# A minibinder interface on an ArsR family protein

Target, a putative regulatory protein of the ArsR family: MSMKDAVFSRDPDDVRAEPAPDLRPVEGPEADEDLARLAKALGHPTRVMILRRVRVRDGCTCTELVGELGLAQSTVSEHLRVLREAGLVHASEGEAPRNPYRADVHRLRRLKALVGSL

Starting binder, 64 residues: PLSIKEMNEEGLRQARARVESMKNKEVKKHFMQAVKSLEKMVKEMPSQIIHENVETVKDILLGQ

Structure prediction before any mutation:
């Protein structure tokens, strides 16, 4: 097993190998608004649970979440919509409820930075 | 060493304290809803299932 072979963070000239440190402040009116939208999207424990599963699995469908969580399809679909509108997940090509969702790594990183600045 | 249940309870205590310290009323309101719901679930649901949610909340709110 070679999970370490997938990480090439030792190349400082490769812009995409490791993102540059974000030294900008995570405070101010725009940051506050962004954090409020993210907090609202995560103010429901089911959405936290969905986000975790979508993040851990690379591509997760509404159908799969319904089966795993034991919730109605309309409930899971609405939670995914809320998360998507906050930018925390993205729907891949295809038709609901079978199109996959993936977590937005950059949006999650921003969320943690915003919360950490408080 | 703490049991899973004790880790969940301690994690939620820390998360609640973190949320209560927030200055932004709207942000605090939303995160407190999530924390309060998890506190209820810790009393009612199997500790292993809730542990994953508590760990996610700790990652987001505490950077842990």
């Amino acid at each position: 097993m070679s999970m370490k072979d997938a990480v090439f963070s030792r190349d400082p000239d490769d812009v995409r190998a490791e993102p540059a440190p974000d030294l900008r402040p995570v405070e101010g009116p725009e940051a506050d608004e962004d954090l409020a939208r993210l907090a609202k999207a995560l103010g429901h424990p089911t959405r936290v649970m969905i986000l975790r599963r979508v993040r851990v699995r690379d591509g997760c469908t509404c159908t799969e979440l319904v089966g795993e969580l034991g919730l109605a399809q309309s409930t899971v679909s609405e939670h995914l919509r809320v998360l998507r509108e906050a930018g925390l997940v993205h729907a891949s090509e295809g038709e609901a409820p079978r199109n996959p969702y993936r977590a937005d790594v950059h949006r999650l990183r921003r969320l943690k930075a915003l919360v950490g600045s408080l | 060493p703490l049991s899973i249940k004790e880790m969940n309870e301690e994690g939620l205590r820390q998360a609640r304290a973190r949320v209560e310290s927030m200055k932004n009323k709207e942000v605090k309101k939303h995160f407190m809803q999530a924390v309060k719901s998890l506190e209820k679930m810790v009393k009612e649901m199997p500790s292993q299932i809730i542990h994953e949610n508590v760990e996610t909340v700790k990652d987001i709110l505490l950077g842990q």

The site was mostly helical. On the target, it ran from Leu35, Ala36, Ala39 and Lys40 across Gly43 to Pro45, Val48 and Met49. Leu111, Val115 and Leu118 added more nonpolar surface, while Arg52, Arg53, Arg55 and Lys112 supplied positive charge.

The binder laid helix 2 along the stretch from target Leu35 to Pro45, and helix 3 against Val48, Met49 and Leu111. Its helix 1 and the following loop reached target Val115 and Leu118. All structures and binding effects described here were computed rather than measured. Each candidate was made by mutating the best binder so far, called the template, and was compared with it.

## The nonpolar face and its margins

The first candidate was Phe31Ile/Met41His. In binder helix 2, Phe31 had rested on target Ala39 and Val115, and Met41 on target Pro45. The pair was predicted to be a large setback. No reliable bound arrangement emerged, so new contacts could not be assigned. Losing the aromatic ring, placing a polar side chain against proline, or both could have been responsible.

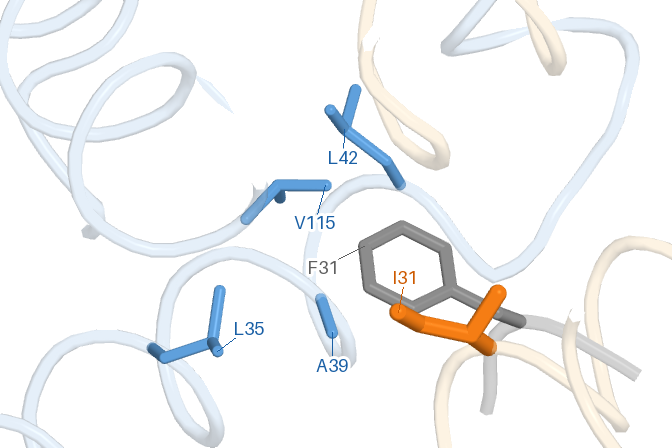
Phe31Ile near target Leu35, Ala39, Leu42 and Val115, with the old side chain in gray, the new one in orange and target residues in blue. Each close-up shows one of several predicted models, with close polar atoms joined by dashes; the description keeps to bonds found in a majority of the models.

Phe31Leu changed only the ring that spanned target Ala39 and Val115. It pushed predicted binding downward. The binder's placement was again uncertain. Leucine is hydrophobic too, which suggested that the size or flat shape of phenylalanine mattered as well.

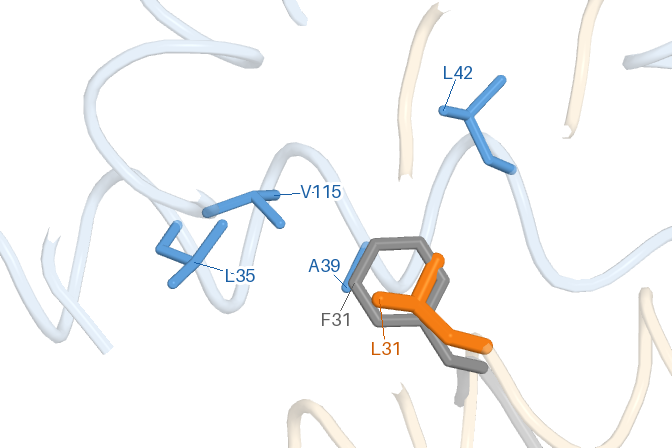
Phe31Leu beside target Leu35, Ala39, Leu42 and Val115.

Val57Leu lengthened a helix 3 residue that only grazed target Val48. In short, the prediction was far better, and this candidate became the template. Leu57 still made only glancing contact with Val48, although binder Val27 gained a contact with target Leu118. The local contacts did not explain so large a gain; leucine may have adjusted how the binder's helices sat together.

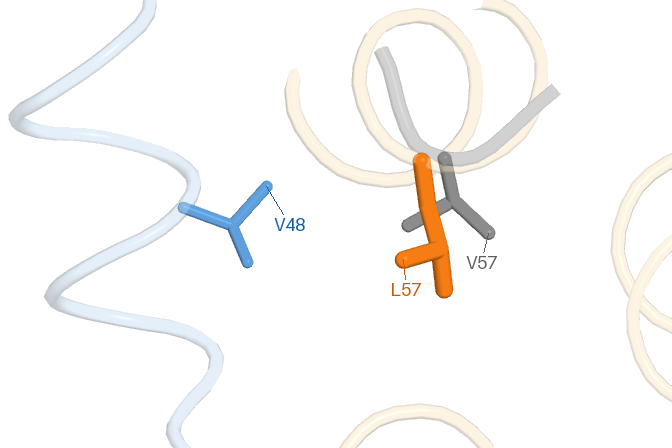
Val57Leu next to target Val48.

Asn8Ser/Ser37Gly altered binder Asn8, in helix 1 with no lasting target contact, and Ser37, in helix 2 against target Pro45. The pair was a predicted improvement, and both mutations were carried forward. Ser8 also lacked a consistent partner, while Gly37 just brushed Pro45. Removing a side chain may have eased the fit against the proline ring, but neither mutation was tested alone.

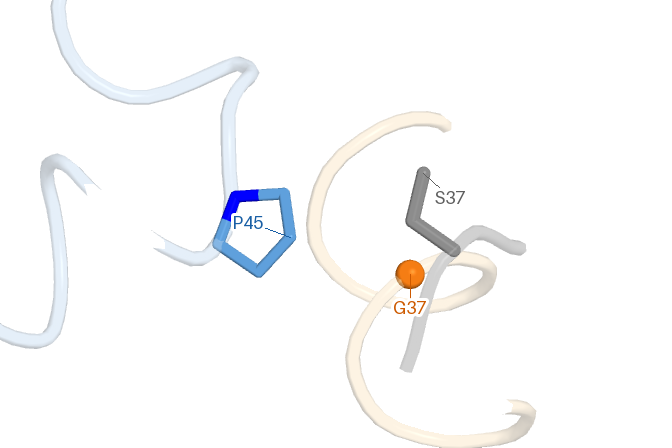
Ser37Gly next to target Pro45.

Phe31Asn put a small amide in place of the ring lying on target Ala39 and Val115. It drove predicted binding sharply downward. The complex had no dependable arrangement. Asparagine probably filled too little space and brought polar groups to a patch with few hydrogen-bond partners.

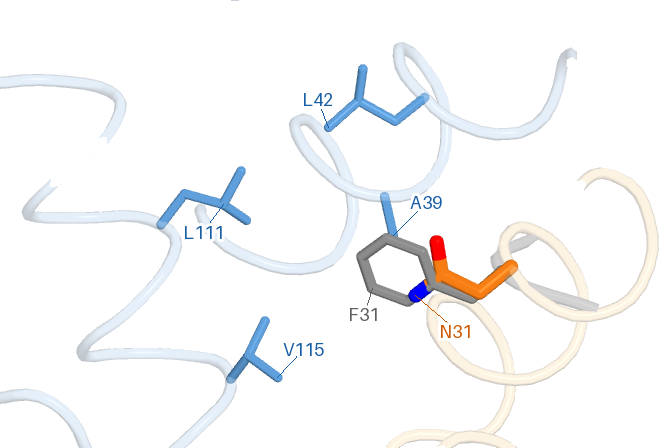
Phe31Asn, overlaid on the template's pose, with target Ala39, Leu42, Leu111 and Val115.

## Around target Lys40 and Arg52

Glu26Phe/His30Asn changed two helix 2 residues: Glu26, which by then only skimmed target Ala36, and His30, which lay against target Ala39 and Lys40. In a word, the prediction was neutral, and the template stayed. Phe26 contacted target Ala36 and Lys40, and Asn30 kept the histidine's partners, but binder Val27 lost target Ala36. The added and lost packing may have offset each other.

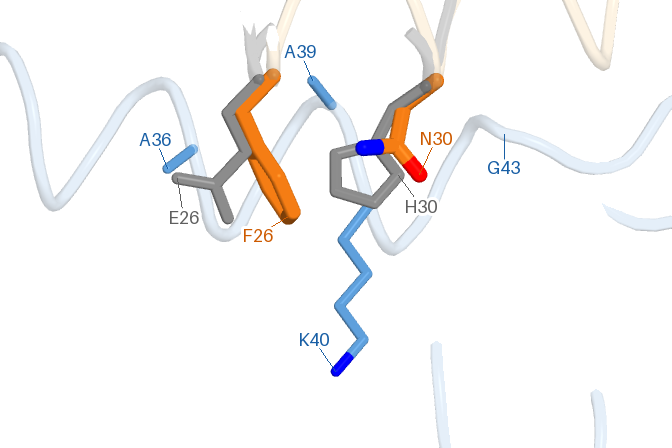
Glu26Phe/His30Asn with target Ala36, Ala39, Lys40 and Gly43.

Glu52Tyr replaced a helix 3 glutamate that both leaned on target Arg52 and formed a salt bridge with it. For predicted binding this was likely a wash, and it was not kept. Tyr52 stayed against Arg52 without the salt bridge. Aromatic rings can interact favorably with arginine, which may have compensated for the missing charge pair.

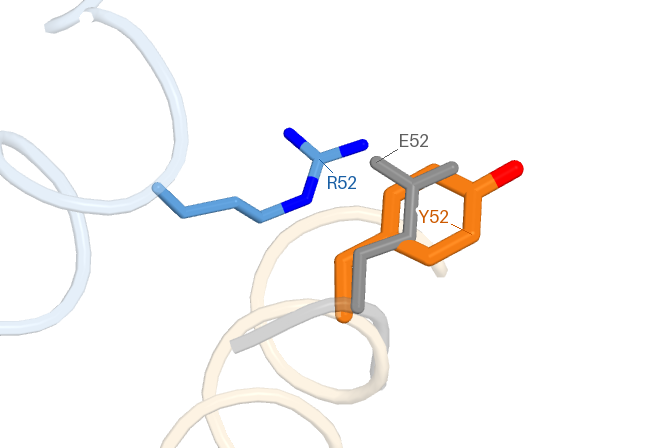
Glu52Tyr beside target Arg52.

## Around target Gly43 and Ala39

Ala34Arg/Glu52Lys introduced two positive side chains. Binder Ala34 had sat on target Gly43, and binder Glu52 had paired with target Arg52. Together the mutations pushed predicted binding far downward. No trustworthy placement was found. Arginine may have crowded the target backbone at Gly43, and lysine may have been repelled by Arg52, but their effects could not be separated.

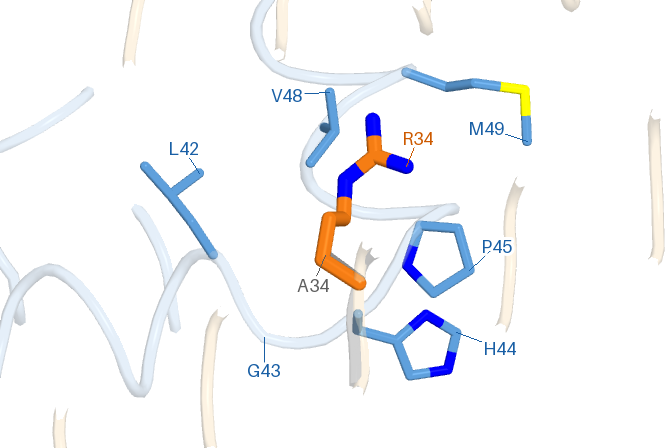
Ala34Arg, overlaid on the template's pose, with target Leu42, Gly43, His44, Pro45, Val48 and Met49.

Ala34Tyr, on its own, replaced the methyl group facing target Gly43 with an aromatic side chain. Put briefly, the computed result was much worse. Tyr34 touched target Gly43, Pro45 and Val48, but binder Val27, Glu52 and Asn53 lost their packing against target Ala39, Arg52 and Met49, respectively. Glycine lets a neighboring helix approach closely, so the ring probably acted as a wedge that loosened contacts elsewhere.

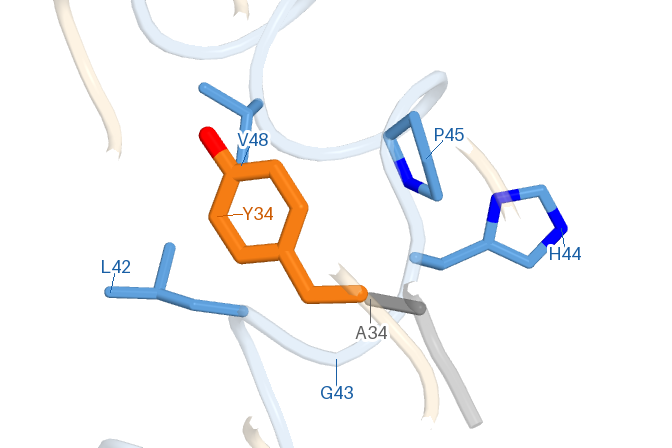
Ala34Tyr with target Leu42, Gly43, His44, Pro45 and Val48.

Phe31Met exchanged the ring on target Ala39 and Val115 for a flexible nonpolar chain. It was predicted to be a major setback. Met31 kept target Ala39 and reached Leu42, but lost Val115. As with the other replacements here, the likely shortcoming was the absence of a broad, rigid ring to span the patch.

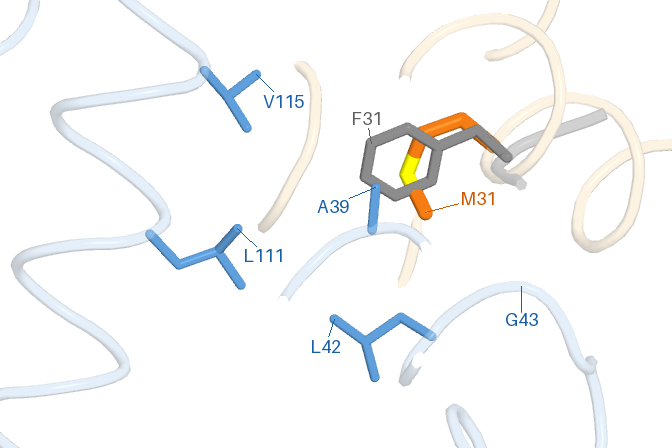
Phe31Met among target Ala39, Leu42, Gly43, Leu111 and Val115.

His30Gln/Asp59Trp altered the binder histidine on target Ala39 and Lys40, along with the helix 3 aspartate that formed salt bridges to target Arg55 and Lys112. Overall, the pair moved predicted binding downward. Gln30 retained the histidine's contacts. Trp59 lay against target Arg55, Leu108 and Lys112, with a backbone hydrogen bond to Lys112, and binder Leu57 settled onto target Val48. The new packing may not have repaid the lost salt bridges, though a cost from Gln30 could not be excluded.

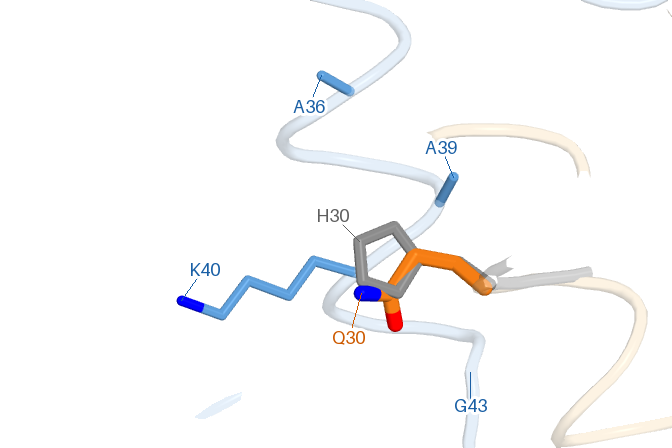
His30Gln with target Ala36, Ala39, Lys40 and Gly43.

Ala34Met placed a long, unbranched side chain where alanine met target Gly43. The prediction could be summed up as far worse. Met34 extended to target Pro45 and Val48 as well as Gly43, while binder Val27 lost target Ala39. Even a flexible side chain apparently needed more room than this position offered.

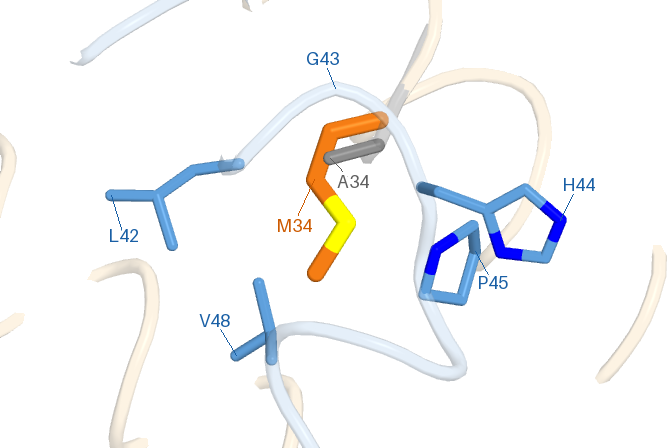
Ala34Met with target Leu42, Gly43, His44, Pro45 and Val48.

## The target's C-terminal stretch and the Val48 patch

Arg18Trp/Met22Ile changed binder helix 1 and the loop after it. Arg18 had hydrogen-bonded to the backbone of target Val115, and Met22 had rested on target Leu118. The pair was a predicted setback. Trp18 only brushed Val115 and Leu118, Ile22 kept the Leu118 contact, and binder Val27 lost target Ala39. Giving up a hydrogen bond without firm packing in return was one plausible cause, and a branched residue in the loop was another.

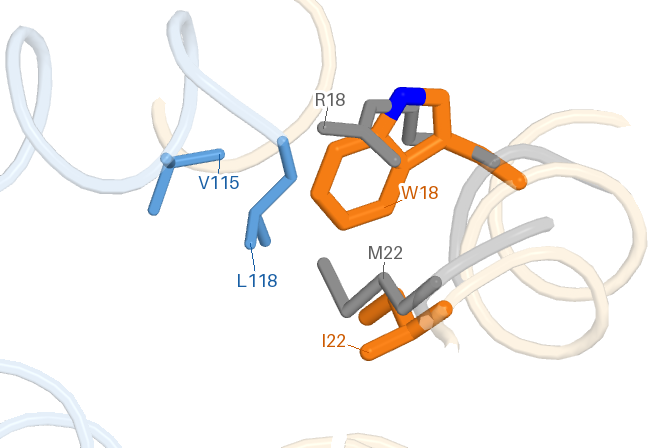
Arg18Trp/Met22Ile beside target Val115 and Leu118.

Asn53Ala trimmed a helix 3 residue that lay against target Met49. It pushed predicted binding upward and joined the template. Ala53 contacted both target Val48 and Met49. A methyl group probably suited this nonpolar patch better than an amide, which is costly to remove from water. Alanine's preference for helices may also have helped.

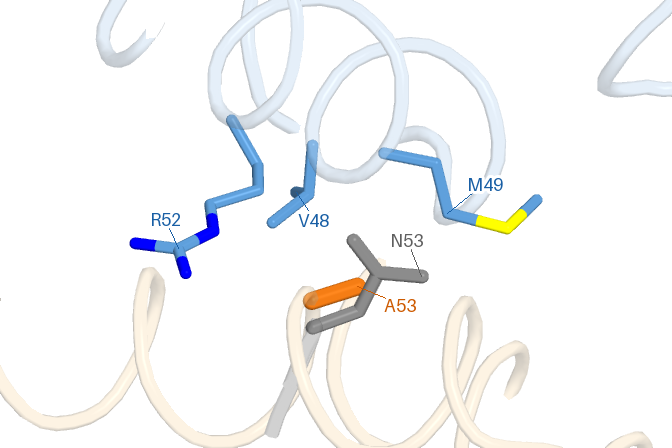
Asn53Ala with target Val48, Met49 and Arg52.

Arg18Phe/His30Glu replaced the binder arginine bonded to the target Val115 backbone and the histidine on target Ala39 and Lys40. The one-word summary of the prediction was neutral, and neither mutation was kept. Phe18 rested against Val115, and Glu30 retained both of the histidine's partners. Ring packing may have stood in for the hydrogen bond, or a negative charge near Lys40 may have offset its loss.

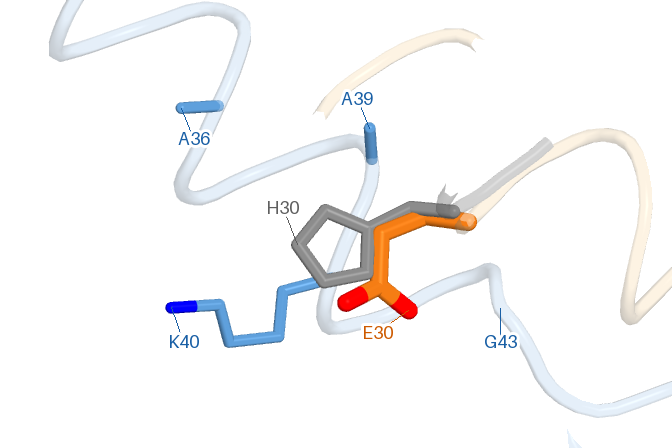
His30Glu with target Ala36, Ala39, Lys40 and Gly43.

Ile60Tyr enlarged the helix 3 residue that touched target Leu111. It was predicted to be about a wash, leaving the template unchanged. Tyr60 reached target Leu108, Leu111 and Lys112, but binder Asp59 lost its salt bridges to target Arg55 and Lys112. Broader packing seemed to have been traded for the neighbor's charge pairing.

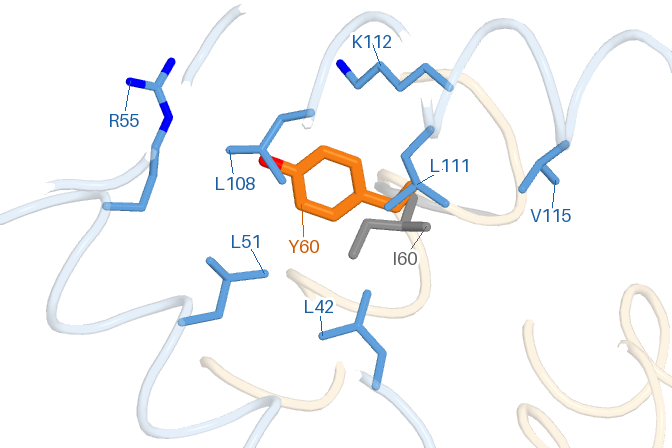
Ile60Tyr among target residues including Arg55, Leu108, Leu111 and Lys112.

## The whole interface

The best design overall carried Asn8Ser/Ser37Gly/Asn53Ala/Val57Leu: PLSIKEMSEEGLRQARARVESMKNKEVKKHFMQAVKGLEKMVKEMPSQIIHEAVETLKDILLGQ

Its predicted binding was far better than that of the starting binder, and its interface was modelled with confidence. In that model, binder Ile49 also lay against target Met49 and Arg53, and binder Glu52 formed salt bridges with both target Arg52 and Arg53.

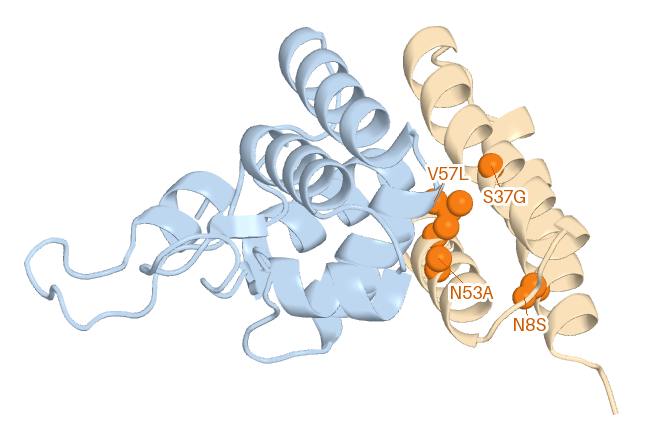
The final complex, with the target in pale blue, the binder in pale orange and the side chains changed by Asn8Ser/Ser37Gly/Asn53Ala/Val57Leu as orange spheres.

## What this target wants from a binder

The predictions favored a close-fitting binder helix 2, with phenylalanine at 31 spanning target Ala39 and Val115, and a small alanine at 34 over target Gly43. Binder Val27, Leu38 and Met41 supplied the surrounding nonpolar contacts. In helix 3, they favored alanine at 53 against target Val48 and Met49, and leucine at 57, whose benefit appeared indirect. Binder Ser8 and Gly37 were supported only as a pair.

Acidic residues at binder positions 52 and 59 complemented the target's positive side chains, although some candidates exchanged those salt bridges for aromatic packing at little predicted cost. Binder positions 18, 26, 30, 52 and 60 tolerated certain replacements without a clear gain. The predictions argued most strongly against replacing the ring at 31 or adding bulk at 34, where extra local contacts came with losses elsewhere in the interface.